The site on the plasmid stabilization protein ParE from Aureimonas poses a mixed chemical problem. A binder must cover hydrophobic side chains spread over helices and a short strand, while accommodating the polar groups among them and the exposed backbone of the strand. The designs here are 64-residue minibinders. Their structures and outcomes all come from computation, and none from an assay.

Target sequence: MRPVIFAPEAIHDIQEIHDALWERFGPLQAARSIARLLAHCEGFARFPERGRLRNDLRTGLRLVGYRRLASIAFFVDTKQVTILRVFGAGRDITSADFKRG

Starting binder: MDVKIFAKYYPFVQQLAVKFLENGDDKKDIIENVEKEFRKKFGNPDDDESAQYDYIIAHLRKKL

Predicted starting complex, target first:
Amino acid sequence: MRPVIFAPEAIHDIQEIHDALWERFGPLQAARSIARLLAHCEGFARFPERGRLRNDLRTGLRLVGYRRLASIAFFVDTKQVTILRVFGAGRDITSADFKRG
Amino acid sequence: MDVKIFAKYYPFVQQLAVKFLENGDDKKDIIENVEKEFRKKFGNPDDDESAQYDYIIAHLRKKL
């Protein structure tokens, strides 16, 4: 099993999604949805080579959707999975989102 | 940050806070009780986890 690591930007992204869910659906549903999202992220330790390679955005980047809630941007190498960003649903994702990484 | 640590602490903190909100608890009491229950279940966070814990609690304060 490989460790799964959040970049700091991914944590901020997750909290923005949590805030949006809280506003739309209230505290209970937001907490439940975030718990499921985080459990899904833990699963990358076992099944890391999922989603679609998006070398056009950044070399080696993979992108996978989760329940129409989020698009998860990540790298896989032999030692770990790194989750760079967790974009909310409907976000247009461009190479500018990854320039610093 | 290890996803396992964040996935363990963040939902625990948030779900407890929701439970206390549903009970009608005051905001100040919610934070104190969440921190008390966290320490009962997990002990004090070590140095590597302490910043994550503080970040999680700070976020909760803002939402309440």

At the start, binder M1 and V3 form backbone hydrogen bonds with target F6 and V4, respectively. Binder helix 1 runs across target L38, I34 and H18 toward P27 and L28, while binder helix 3 meets target I11, Q15, D19 and W22. All mutations are in the binder. Each mutant is built on and compared with the reference, the best design so far.

K63→W is predicted to be strongly deleterious. The lysine, in helix 3, lies against target H18 and W22 and forms a salt bridge with D19, whereas the mutant yields no reliable complex. Tryptophan gives up the charge pairing and may be too bulky for this spot. The starting design remains the reference.

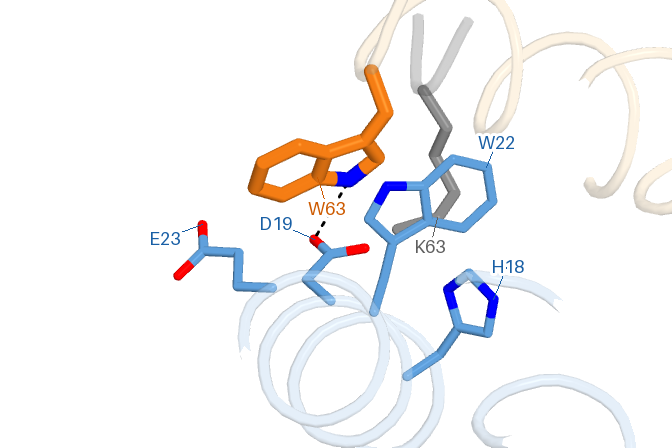
K63→W beside target H18, D19, W22 and E23, with the old side chain in gray, the new one in orange and target residues in blue. Dashes in these pictures mark polar contacts in a single prediction; the text goes by what most predictions agree on, which may be fewer bonds.

H59→A is predicted to boost binding. The histidine in helix 3 rests on target Q15, which alanine only grazes. Binder Y10 and K63 both gain hydrogen bonds to that glutamine, suggesting that removing the ring frees it for better partners. This mutant becomes the reference.

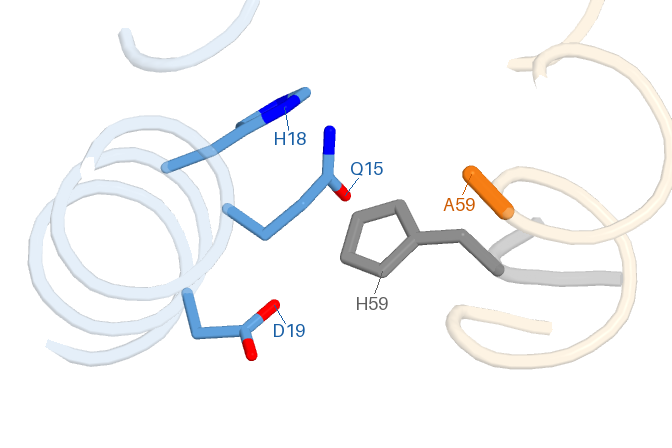
H59→A near target Q15, H18 and D19.

With D2→P, computed binding goes down. Proline in the N-terminal loop contacts target I5 more closely than aspartate does, and binder F6 and A7 gain some packing. However, binder M1 and V3 both lose their backbone hydrogen bonds to the target strand, and M1 leaves target I11. The lost pairing probably outweighs the new contacts, and D2 stays.

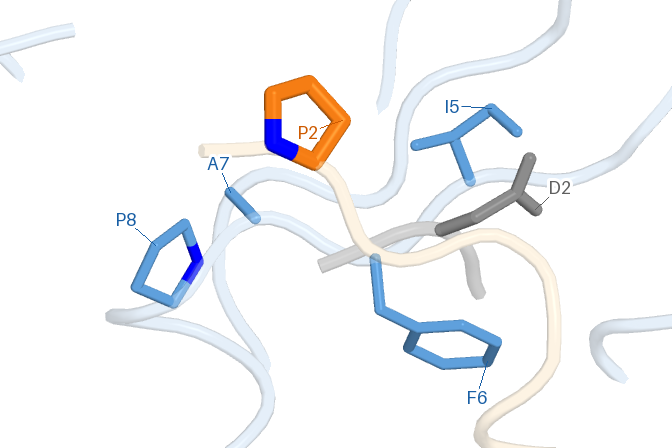
D2→P near target I5, F6, A7 and P8, with the old binder superimposed on the new pose.

V3→F/Y55→S/K63→Y is predicted to diminish binding sharply. No dependable pose emerges, so the reference stands. Binder V3 normally nestles among target V4, I5, F6, C41 and E42, where a phenyl ring may not fit. Serine also removes the binder ring that covers target I11, and tyrosine cannot form the salt bridge to target D19. Any of these could be responsible.

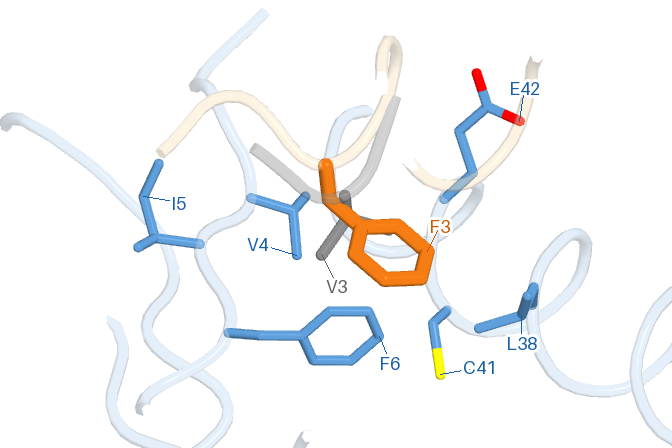
V3→F among target V4, I5, F6, L38, C41 and E42, with the mutant placed on the reference pose.

D2→A/Q15→S/Y55→S is predicted to be deleterious. Binder Q15, in helix 1, only brushes target A31, R32 and A35, and serine makes no lasting contact there. Binder S55 loses the tyrosine's packing on target I11. Both backbone bonds to the target strand also disappear, as with D2→P, so that loss does not require proline. The mutations are not kept.

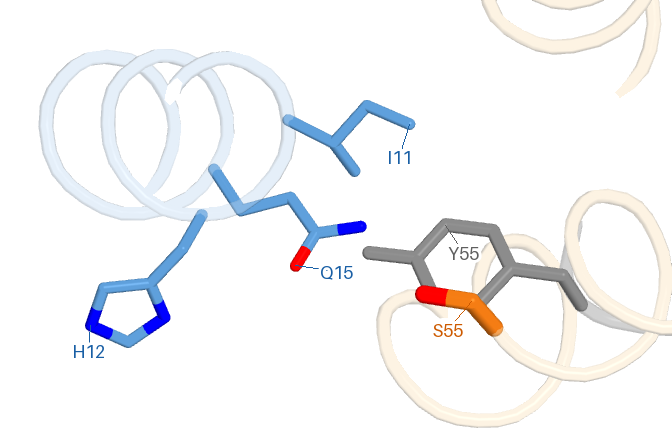
Y55→S near target I11, H12 and Q15.

Computed binding goes up with Y10→F/P11→N/K63→N. In helix 1, F10 still packs against target H18, I34 and L38 without the tyrosine's hydrogen bonds, while N11 keeps target A35 but releases L38. Binder N63 trades the salt bridge for hydrogen bonds to target H18 and D19, plus a backbone hydrogen bond with W22. Binder K4, L21 and L64 gain contacts with target E42, P27 and W22, respectively. The short amide plausibly suits its polar neighbors, but no single mutation can be credited. All three enter the reference.

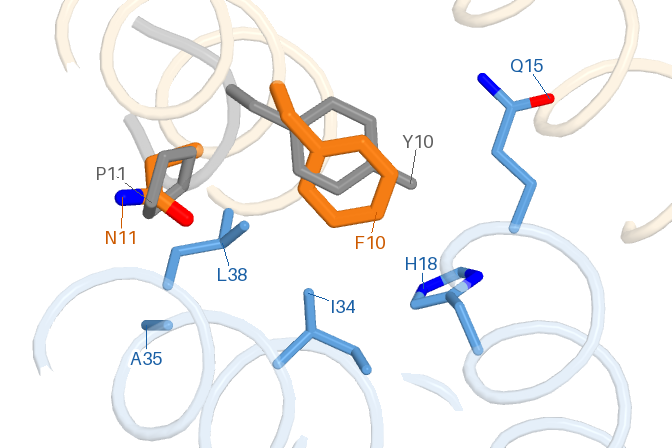
Y10→F/P11→N near target Q15, H18, I34, A35 and L38.

For F10→L/N63→K, computed binding drops steeply. The binding geometry becomes uncertain, and the pair is discarded. Leucine may bridge target H18, I34 and L38 less well than a ring, and lysine displaces the asparagine and its hydrogen bonds. Earlier references tolerate binder K63, which casts suspicion on the leucine, although their backgrounds differ.

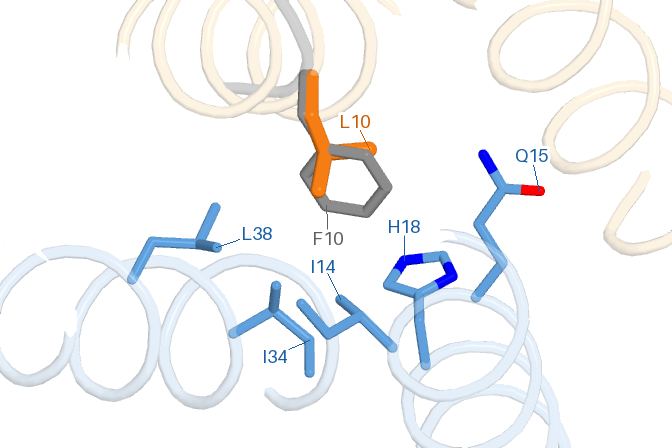
F10→L near target I14, Q15, H18, I34 and L38, with the mutant placed on the reference pose.

D2→E/V3→L is predicted to be neutral. Binder E2 leans on target I5, while L3 preserves the backbone bond to target V4 and most of the valine's packing. Binder F6 gains target I14, but binder K4 and F10 lose target E42 and L38, respectively. The pocket apparently accepts a somewhat larger aliphatic group. The reference is unchanged.

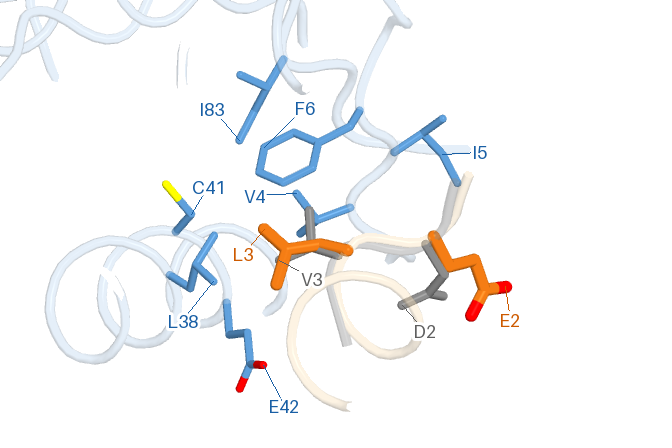
D2→E/V3→L near target V4, I5, F6, L38, C41, E42 and I83.

A59→L/L64→F is predicted to diminish binding. Leucine puts bulk back against target Q15, and phenylalanine at the binder's C terminus largely loses touch with target W22. The result fits a preference for a small residue at binder position 59, though the weaker tryptophan contact could also explain it. Neither mutation is retained.

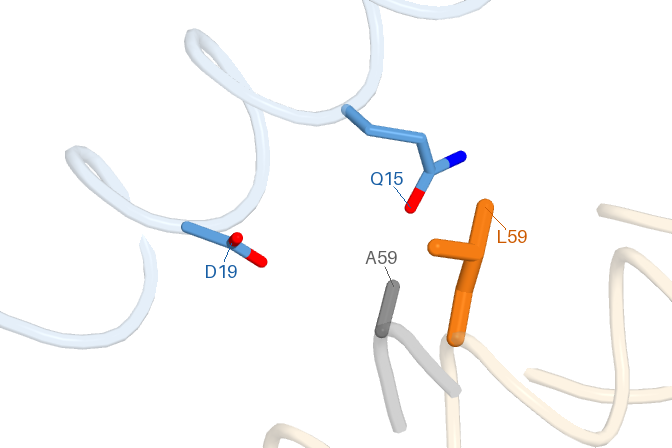
A59→L beside target Q15 and D19.

M1→Q/L21→S leaves computed binding essentially unchanged. Binder Q1 keeps the backbone bond to target F6, which needs no particular side chain, and adds contact with target I11. Serine in helix 1 abandons the leucine's packing on target W22 and P27. Either that packing matters little or the two effects cancel. The reference stays.

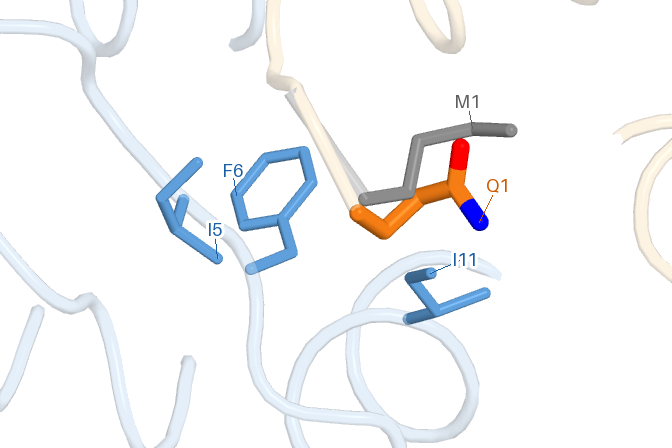
M1→Q near target I5, F6 and I11.

Computed binding falls with V3→P/Q14→R/V18→A. Proline has no amide hydrogen, and binder P3 loses the backbone bond to target V4 along with packing on I5, C41 and E42. Binder R14 still touches target H18, but neither it nor binder N63 hydrogen-bonds to that ring. Binder A18 keeps its contacts with target P27 and L28. The missing hydrogen bonds are a likely cost, and the mutant is dropped.

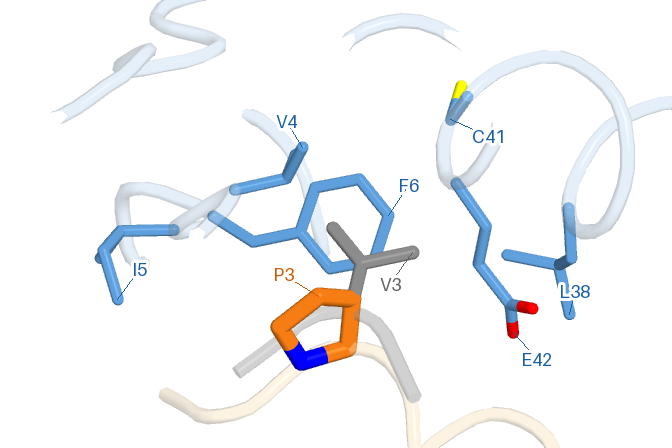
V3→P among target V4, I5, F6, L38, C41 and E42.

The predicted effect of D2→T/V3→A is neutral. Binder T2 rests on target I5. Binder A3 reaches only target V4 and F6, much like the proline, yet retains the backbone bond to V4. This suggests that pairing with the strand matters more than filling the pocket. The reference does not change.

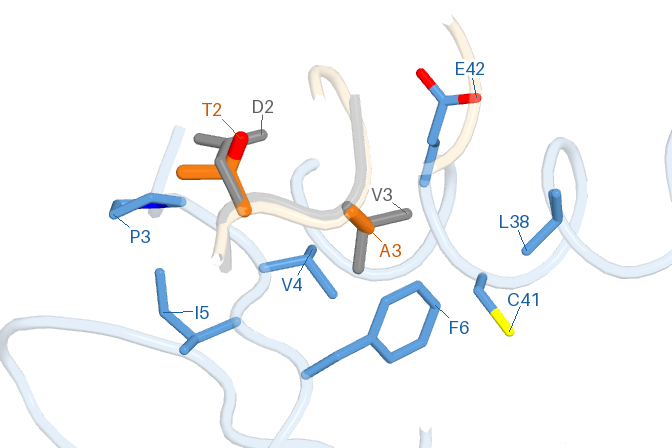
D2→T/V3→A near target P3, V4, I5, F6, L38, C41 and E42.

V3→F/L60→V/N63→F is predicted to be highly deleterious. No credible complex forms, and the mutant is set aside. Valine shortens a helix 3 side chain that touches target W22, and binder F63 lacks the amide that bonds to target H18 and D19. Phenylalanine may again crowd the pocket beside the target strand, but it is never tested there alone.

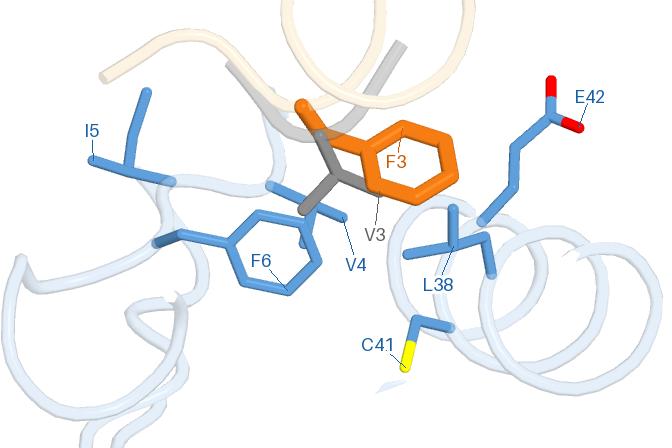
V3→F among target V4, I5, F6, L38, C41 and E42.

D48→E makes no appreciable difference to computed binding. Neither acid in this binder loop has a persistent contact with the target, which fits the lack of effect. D48 is kept.

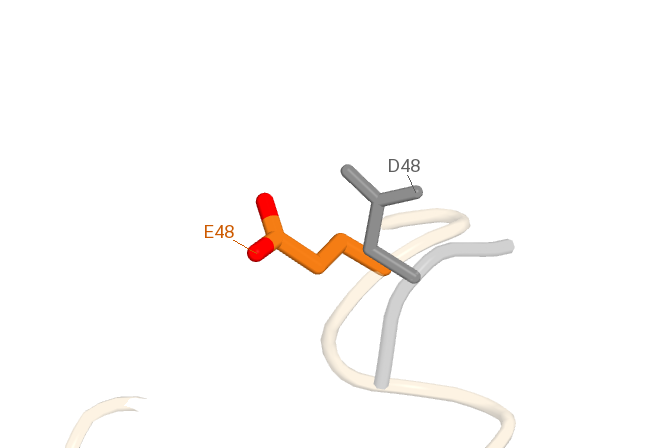
D48→E, with no target residue close enough to be drawn.

With N11→L/K62→R/N63→V, computed binding goes down markedly. Binder L11 adds contact with target L38 as binder F10 loses it, and R62 in helix 3 gains a salt bridge to target D19. Binder V63 keeps the backbone bond with target W22 but presses a nonpolar group against H18 and D19 in place of hydrogen bonds. Leaving those polar groups poorly satisfied may cost more than the new contacts return. The reference holds.

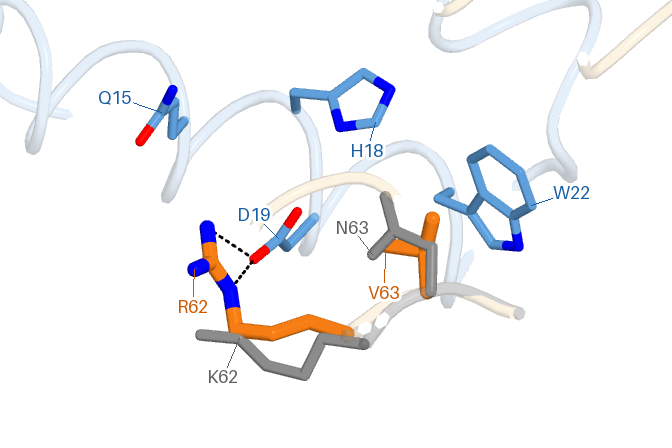
K62→R/N63→V near target Q15, H18, D19 and W22.

K4→R/F6→Y is predicted to be beneficial. In helix 1, arginine lies against target E42 as lysine does. Binder Y6 preserves the ring's packing on target F6, I11 and L38 and adds a hydrogen bond to target Q15. That glutamine also gains packing from binder F10 and a backbone hydrogen bond with binder Y55. Tyrosine seems well suited to this boundary between nonpolar and polar surface, though arginine may contribute. Both mutations join the reference.

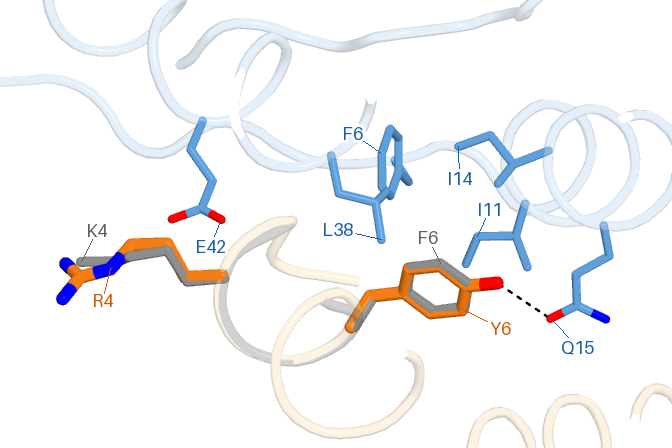
K4→R/F6→Y near target F6, I11, I14, Q15, L38 and E42.

E32→D is predicted to be neutral. This helix 2 position has no sustained contact with the target before or after, and its charge is conserved. The reference keeps E32.

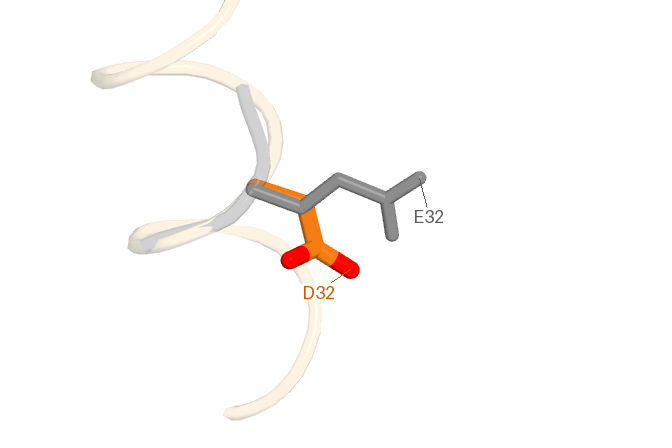
E32→D, with no target residue near enough to be shown.

L21→F/E22→K/K62→A is predicted to diminish binding severely. The mutant has no well-defined pose and is not adopted. Phenylalanine may crowd target W22 and P27, lysine reverses a charge that just skims target L28, and alanine removes the salt bridge that binder K62 makes with target D19 in this reference. The contacts do not single out a cause.

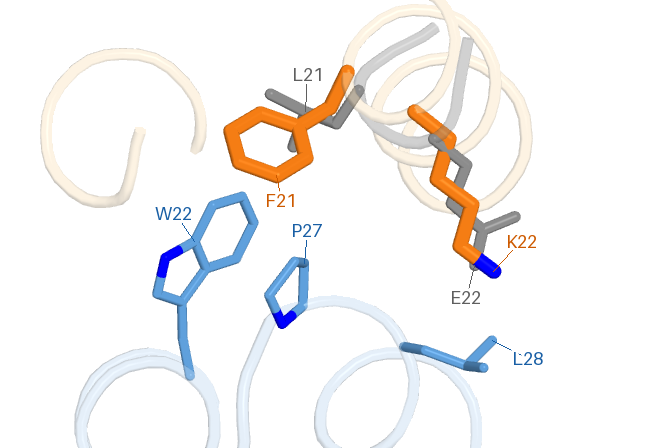
L21→F/E22→K near target W22, P27 and L28, with the mutant placed on the reference pose.

Y6→L lowers computed binding. Leucine still packs on target F6, I11 and L38 but no longer reaches Q15. Binder Y55 loses both its backbone bond with that glutamine and its contact with target I11, and binder V3 leaves target C41. New packing by binder M1, F10 and Q52 apparently fails to compensate. This single mutation supports a role for the tyrosine without separating its ring from its hydroxyl, and Y6 stays.

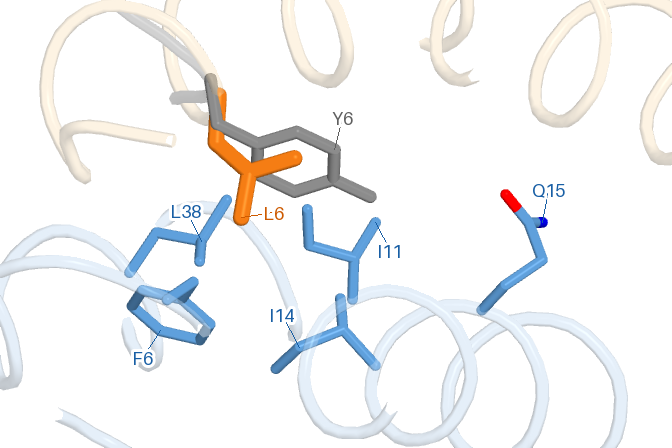
Y6→L near target F6, I11, I14, Q15 and L38.

The best design overall carries K4→R/F6→Y/Y10→F/P11→N/H59→A/K63→N. It has a confidently modelled interface and is predicted to bind far better than the starting design.

Final binder: MDVRIYAKYFNFVQQLAVKFLENGDDKKDIIENVEKEFRKKFGNPDDDESAQYDYIIAALRKNL

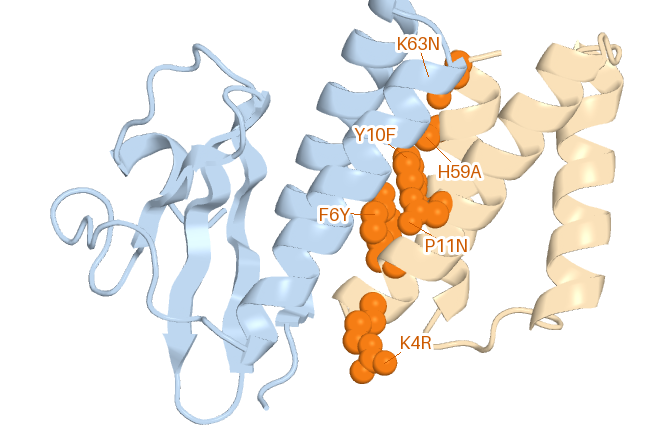
The whole final complex, with the target in pale blue, the binder in pale orange and side chains that differ from the start as orange spheres.

Against this target, the predictions favor a binder whose positions 1 and 3 pair through their backbones with target F6 and V4, with alanine, valine or leucine at position 3. They favor aromatic rings at binder positions 6 and 10 over the hydrophobic patch around target L38, with tyrosine at 6 also bonding to target Q15. In helix 3, the preferred arrangement has Y55 over target I11, a small residue at 59 leaving room for target Q15, a basic residue at 62 near target D19, and asparagine at 63 bonding to target H18 and D19. Aliphatic side chains at binder positions 21, 60 and 64 surround target W22, though L21 may be dispensable.

Single mutations argue against proline at binder position 2, leucine at 6, histidine at 59 and tryptophan at 63. Evidence from combined mutations also discourages proline or phenylalanine at 3, leucine at 10, serine at 55, and other aromatic or nonpolar residues at 63.